Scientist: The target is the lasso peptide biosynthesis B2 protein from Solirubrobacterales: MRRRPEIADARAAWWTWRAVRDVRAQLRAGAVRDVRVPAPPAVPERAGRAVRLILRRESPSCFERSLVLQRWLAAQGQPVDLIVGTEGGARGNFTAHAWLDGESQPDGHRYVEMLRLAP

The starting nanobody, numbered sequentially along its chain, is: QVQLVESGGGLVQAGGTLKLSCAASGSIENFLIMAWYRQAPGKQRELVASIAINGNTDYADSVKGRFTISKDNAENTLYLRMNSLKPEDTAVYYCKAQRIGAGGGESYWGQGTQVTVSS

Predicted structure:
């Protein structure tokens, strides 16, 4: 018989798996500013470990990961902005990255903020 | 899956004006960057001008003050107005659009339009 905290983790994990797929479909359809992430279940903050585990396992894009995690954090009372930035471009080689406000970025990258999305 | 088609190129006398258009088959309001590139025979492709989703523009030094990039989200079209054209501006001009997605985003290129400036 499983303990009750594991039920919360399982609900959060299932939500994360579904949310990544839903977001991915919307991004394939061209949405950016209007992506709608499904509401997460009402579970304790500790279940965020299951959210992060599924995000790592599903290998989402940086934008997919940031959208799902932003929605989870907002539901936990921790709203943060999602930032999209770019670098490069001289020979057609723009790169884009998405992250949540306050996250560290890899060394050597100087992304210019292009878009900021509130939860 | 967005197609980009350039038009408005042609032969023009030095000092003349051209307006290039890049019509998209879908919405452009969510592209992070749209840009014009050009390639003259025997030369490497170079960035001419870019416009970001936040409205910021950037120009190559060789075209500053002569070229203006703009876009119309309602018409899904990117523009390049080229004034005071010089023979050195002779090139194939390419439209590019950059969206964020898996692994740093998706980019789309047009097939190009020839601009020839005679002295």
């Amino acid at each position: 018989m499983r303990r009750r905290p594991e039920i919360a983790d399982a609900r959060a994990a299932w939500w994360t798996w579904r949310a990544v797929r839903d977001v991915r479909a919307q991004l394939r359809a061209g949405a950016v500013r209007d992506v709608r992430v499904p509401a997460p279940p009402a579970v304790p903050e500790r279940a965020g470990r299951a959210v992060r585990l599924i995000l790592r396992r599903e290998s989402p894009s940086c934008f997919e990961r940031s959208l799902v995690l932003q929605r989870w954090l907002a539901a936990q009372g921790q709203p943060v902005d999602l930032i999209v930035g770019t670098e490069g471009g001289a020979r057609g080689n723009f790169t884009a990255h998405a992250w949540l406000d306050g996250e560290s970025q890899p060394d050597g990258h100087r992304y210019v903020e292009m878009l900021r999305l509130a939860p | 899956q967005v197609q980009l088609v350039e038009s408005g190129g042609g032969l023009v006398q030095a000092g003349g004006t051209l307006k290039l258009s890049c019509a998209a088959s879908g919405s452009i309001e969510n592209f992070l960057i749209m840009a014009w590139y050009r390639q003259a025979p025997g030369k490497q492709r170079e960035l001419v001008a870019s416009i970001a989703i936040n409205g910021n523009t950037d120009y190559a030094d060789s075209v500053k003050g002569r070229f203006t990039i703009s876009k119309d989200n309602a018409e899904n079209t990117l523009y390049l107005r080229m004034n005071s054209l010089k023979p050195e501006d002779t090139a194939v001009y390419y439209c590019k659009a950059q969206r964020i997605g898996a692994g740093g985003g998706e980019s789309y290129w047009g097939q190009g339009t020839q601009v020839t400036v005679s002295s």

Colleague: All structures and binding effects here are computed predictions, not measurements.

Scientist: What do N30->F in CDR1 and A52->L in CDR2 do? Binder N30 hydrogen-bonds to the target's G30 backbone and touches V32, while A52 meets target M114.

Colleague: The modelled interaction gets stronger, and this becomes the baseline. F30 lies against target V32, R33 and L115, and L52 against target F94. The pose shifts, giving binder D58 a salt bridge to target R91. Larger hydrophobic side chains probably help, though neither mutation is isolated.

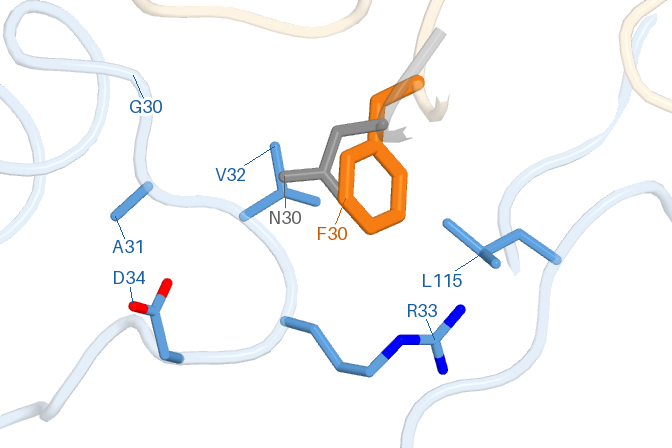
N30->F, with the old side chain gray, the new one orange, and target residues including V32, R33 and L115 blue. In every panel, a dashed line is a polar contact in that particular model; the description keeps to bonds found in a majority of the models.

Scientist: What about I53->F in CDR2 with A102->I in CDR3? I53 rests on target M114, and A102 grazes target R24, L27, R28 and E64.

Colleague: The pair is predicted to be strongly deleterious. No reliable pose emerges, so crowding by either larger side chain is only a guess.

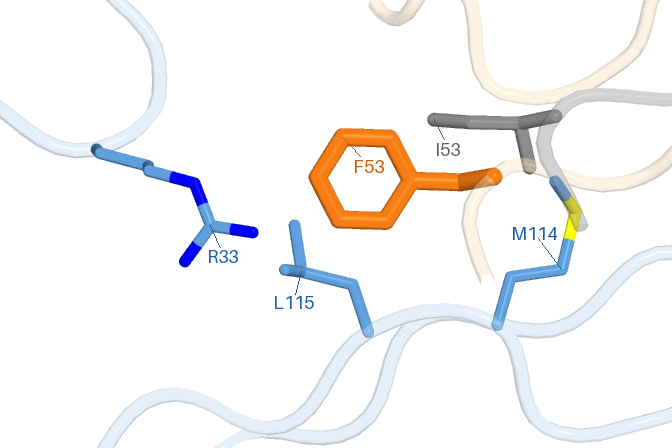
I53->F beside target R33, M114 and L115.

Scientist: And E29->P in CDR1 with I100->V in CDR3? E29 brushes target R33, while I100 sits against target F63 and V84.

Colleague: By the model, binding is far less likely, and the binder's placement is uncertain. Proline might distort the loop, or valine might underfill a hydrophobic site.

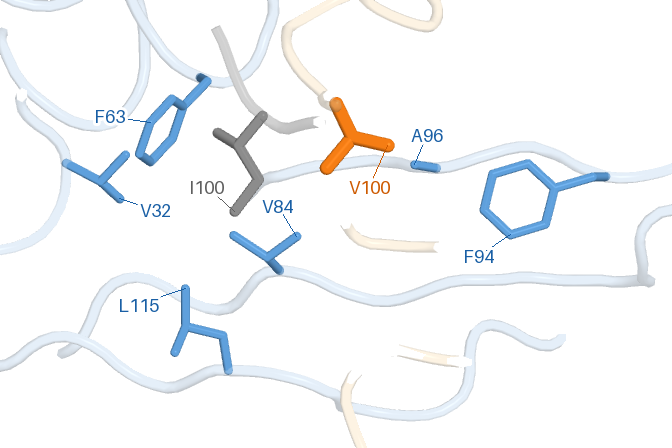
I100->V laid onto the earlier pose, near target V32, F63 and V84.

Scientist: Suppose CDR1 takes F30->D and I33->S. F30 covers target V32, R33 and L115, and I33 meets target A90 and F94.

Colleague: The modelled interaction gets much weaker, with no dependable structure. Removing two hydrophobic side chains together may cost too much packing.

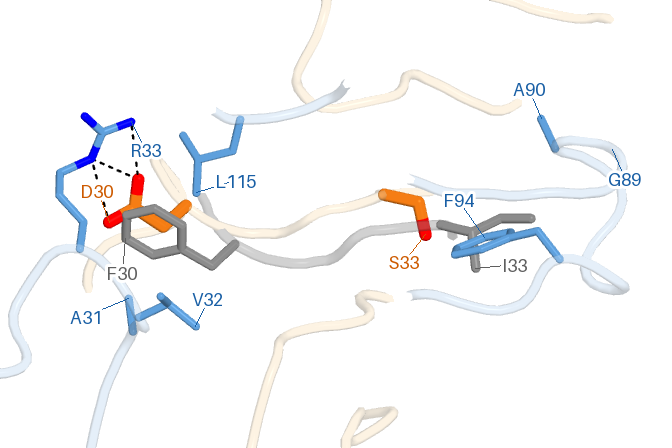
F30->D and I33->S with target V32, R33, A90, F94 and L115.

Scientist: What if F30->D comes with A102->P, changing that same aromatic contact and the alanine near target R24 and L27?

Colleague: That is predicted to be highly deleterious too. Without a trustworthy pose, I cannot separate losing the ring from stiffening CDR3.

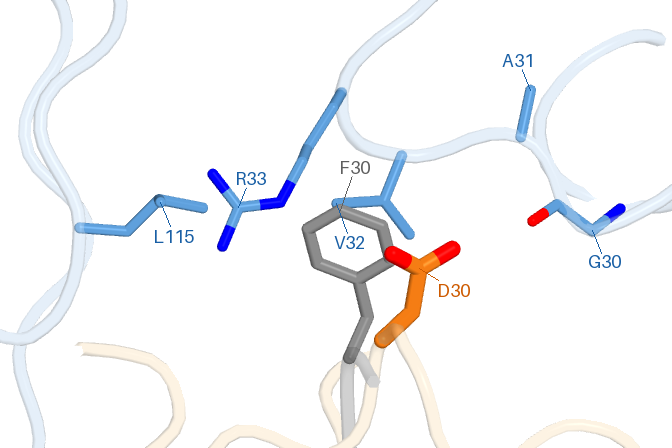
F30->D near target V32, R33 and L115.

Scientist: How about F30->W, at that same patch, with Y59->H in CDR2? Y59 has a backbone hydrogen bond with target R91.

Colleague: The design is much less likely to bind, by the model. W30 keeps the phenylalanine's partners and adds target L117, but H59 makes no lasting contact, and binder I33 leaves target A90. Losses around A90 and R91 may outweigh the added packing.

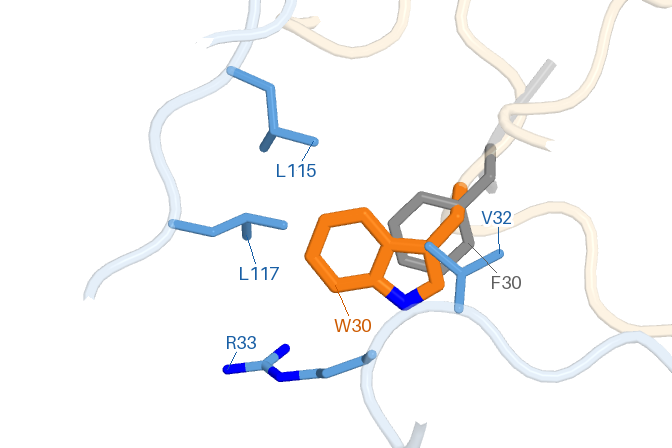
F30->W with target V32, R33, L115 and L117.

Scientist: Next come I33->W and, in CDR3, R99->W. I33 contacts target A90 and F94, while R99 skims target L27 and G30.

Colleague: Predicted binding weakens sharply. W99 reaches target G30 and V32, but W33 holds only target F94, and binder L47 also loses target A90. A bulky ring may fit poorly against that target loop.

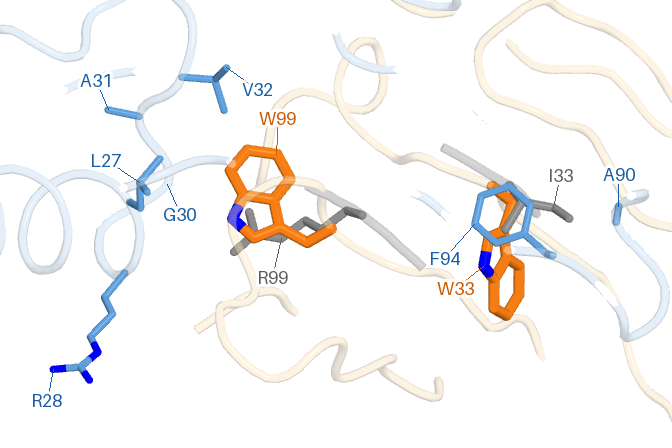
R99->W and I33->W with target G30, V32, A90 and F94.

Scientist: What does G105->L do alone? This CDR3 glycine has no consistent target contact.

Colleague: It is predicted to be beneficial and joins the baseline. L105 settles against target F94 and T95, while binder L32 gains target V84 and F94, and binder I33 gains target G89. This single mutation earns the credit, probably by extending the hydrophobic cluster around F94.

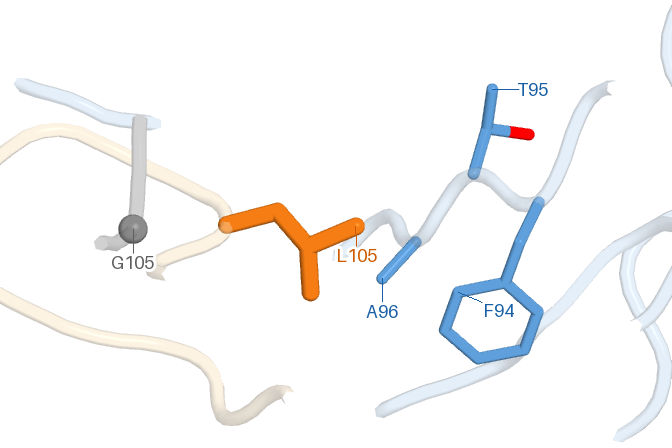
G105->L beside target F94, T95 and A96.

Scientist: From there, what of I53->M with A102->P? I53 touches target M114, and A102 now touches target L27 and has a backbone hydrogen bond with target S61.

Colleague: The step is predicted to be neutral, so the baseline stays. M53 keeps target M114, and P102 lies along target R24, L27 and R28. That packing may offset the lost hydrogen bond.

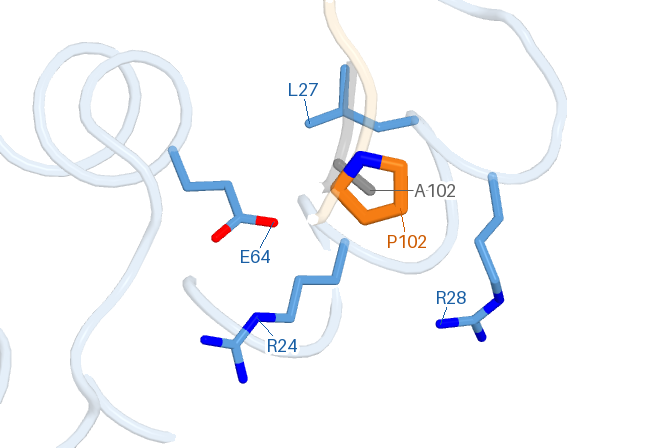
A102->P near target R24, L27, R28 and E64.

Scientist: And F30->D with I53->L? F30 currently contacts target V32, R33, L115 and L117, while I53 sits on target M114.

Colleague: The modelled interaction gets stronger, and both enter the baseline. D30 touches target A31 and forms a salt bridge with R33, replacing the one from binder E29, although target D34's like charge is close. L53 spans target M114 and L115. Aspartate's earlier setbacks came with different partners and without L105, so its value seems to depend on context, perhaps on L53 taking over the L115 contact.

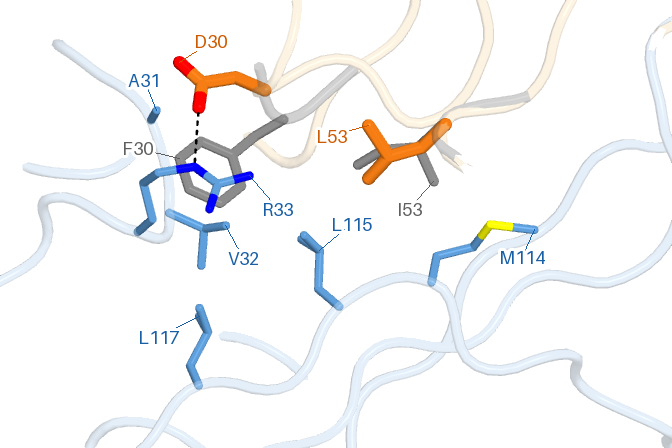
F30->D and I53->L with target A31, R33, M114 and L115.

Scientist: What happens with I33->S and G101->A in CDR3? I33 lies against target G89, A90 and F94, and G101 hardly reaches target L27.

Colleague: Binding becomes far less likely in the model. S33 retains only target F94, while A101 remains marginal. Serine probably leaves the target loop poorly covered, though alanine could also disturb CDR3, which loses contacts with target G30 and R24.

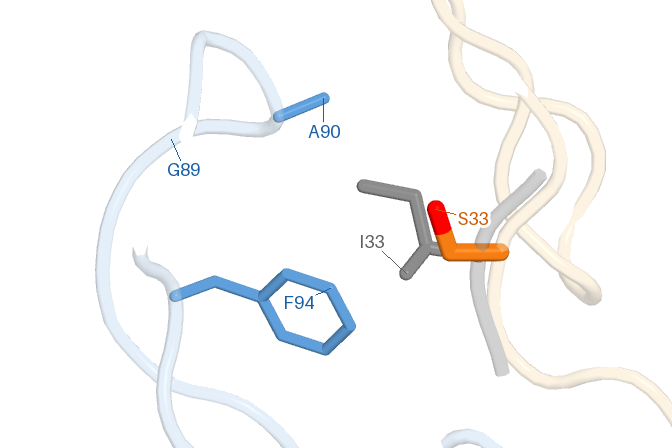
I33->S beside target G89, A90 and F94.

Scientist: Consider D58->K in CDR2 with I100->G. D58 pairs with target R91, and I100 nestles against target V32, F63 and V84.

Colleague: The predicted effect is severely deleterious. K58 hydrogen-bonds to the target's G88 backbone, but the salt bridge is gone, and G100 makes only glancing contact. Both charge reversal and an emptied hydrophobic site plausibly contribute.

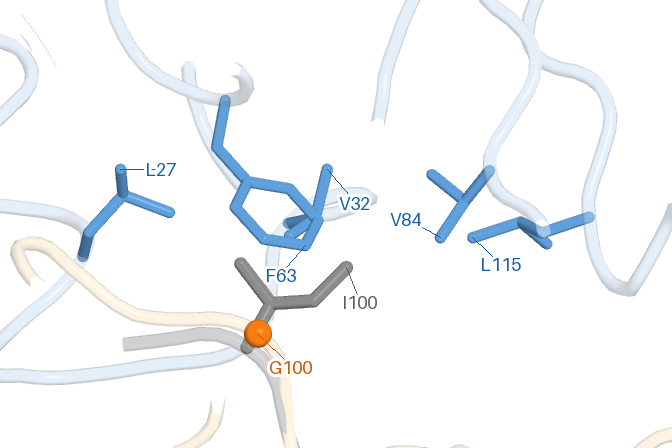
I100->G among target V32, F63 and V84.

Scientist: How do I33->P and I100->L fare? The isoleucines touch target G89, A90 and F94, and target V32, F63 and V84, respectively.

Colleague: The computed interaction is much weaker, and no convincing pose is available to explain it. Proline may strain the backbone, or leucine's different branching may fit badly.

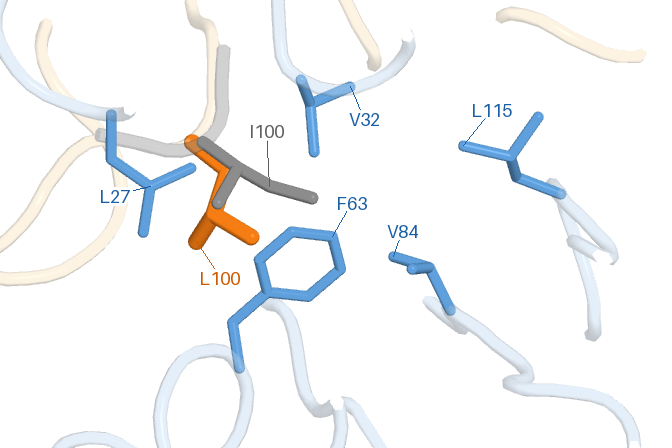
I100->L near target V32, F63 and V84.

Scientist: What about I33->S, at that same target loop, with L105->Q? L105 now covers target F94, T95 and A96.

Colleague: Modelled binding falls steeply. Q105 keeps those partners and adds hydrogen bonds to the F94 and A96 backbone, but S33 again holds only F94, which binder L32 loses. The new polar bonds apparently cannot make up for a thinner hydrophobic cluster.

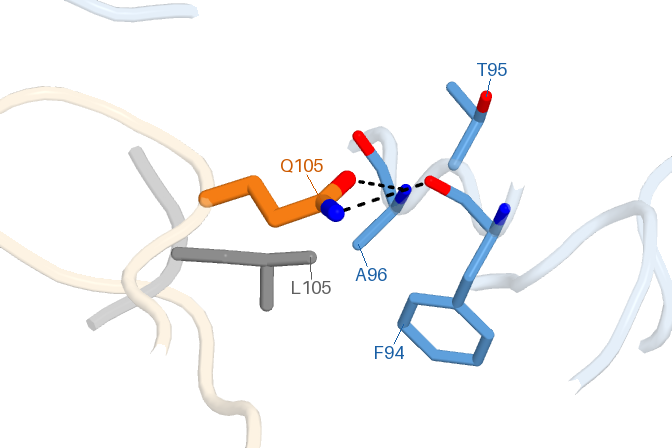
L105->Q with target F94, T95 and A96.

Scientist: And R99->H with L105->H? R99 rests on target G30, and L105 on target F94 through A96.

Colleague: Together they are predicted to be very deleterious. H99 only grazes target V32, and H105 has no stable contact. Histidine seems unable to reproduce the earlier packing, though the blame cannot be divided.

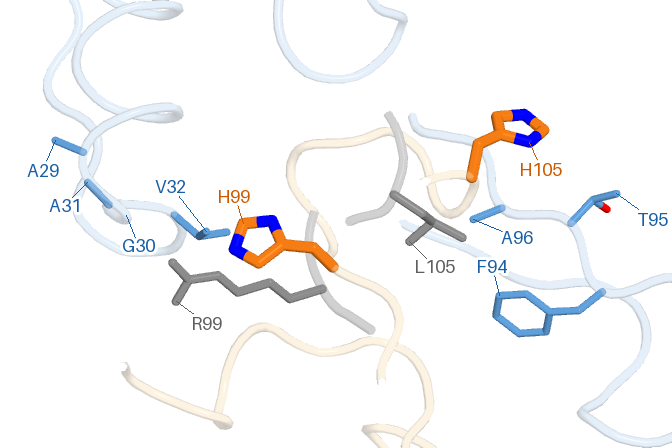
L105->H and R99->H with target G30, V32, F94, T95 and A96.

Scientist: What do G104->E and L105->I do in CDR3? G104 lightly touches target S61 and F63, and L105 lies along target F94 through A96.

Colleague: The model makes binding much less likely and finds no secure pose. The loop may need glycine's flexibility, or tolerate the added charge or altered branching poorly.

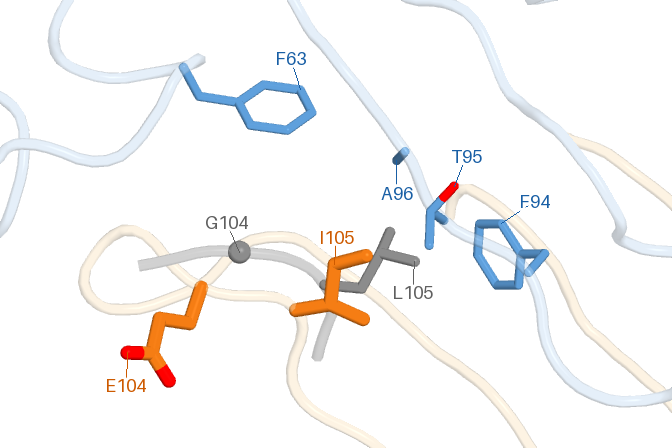
L105->I and G104->E near target F63, F94, T95 and A96.

Scientist: Which design comes out best overall?

Colleague: The one carrying N30->D, A52->L, I53->L and G105->L. Its interface is confidently modelled, and it is predicted to be far more likely to bind than the start: QVQLVESGGGLVQAGGTLKLSCAASGSIEDFLIMAWYRQAPGKQRELVASILLNGNTDYADSVKGRFTISKDNAENTLYLRMNSLKPEDTAVYYCKAQRIGAGGLESYWGQGTQVTVSS

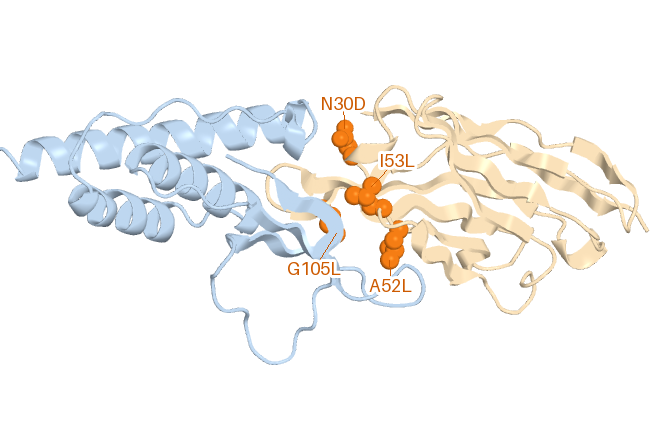
The final complex, with the target pale blue, the binder pale orange, and side chains that differ from the start as orange spheres.

Scientist: So what does this target want from a binder?

Colleague: The predictions favor medium-sized aliphatic side chains. Binder L32, I33, L52 and L105 surround target F94, with L105 the only change shown to help on its own. Binder L53 covers target M114 and L115, and binder I100 fits against target V32, F63 and V84. Acidic residues complement the target's arginines: binder D58 pairs with R91, and binder D30 with R33, the latter favored only in the design that also has L53 and L105.

They disfavor serine, proline or tryptophan at binder position 33, shrinking or reshaping I100, reversing D58's charge, polar or differently branched replacements for L105, and extra aromatic bulk beyond F30. Those warnings all come from paired mutations, so each is a guide and not a verdict on one residue.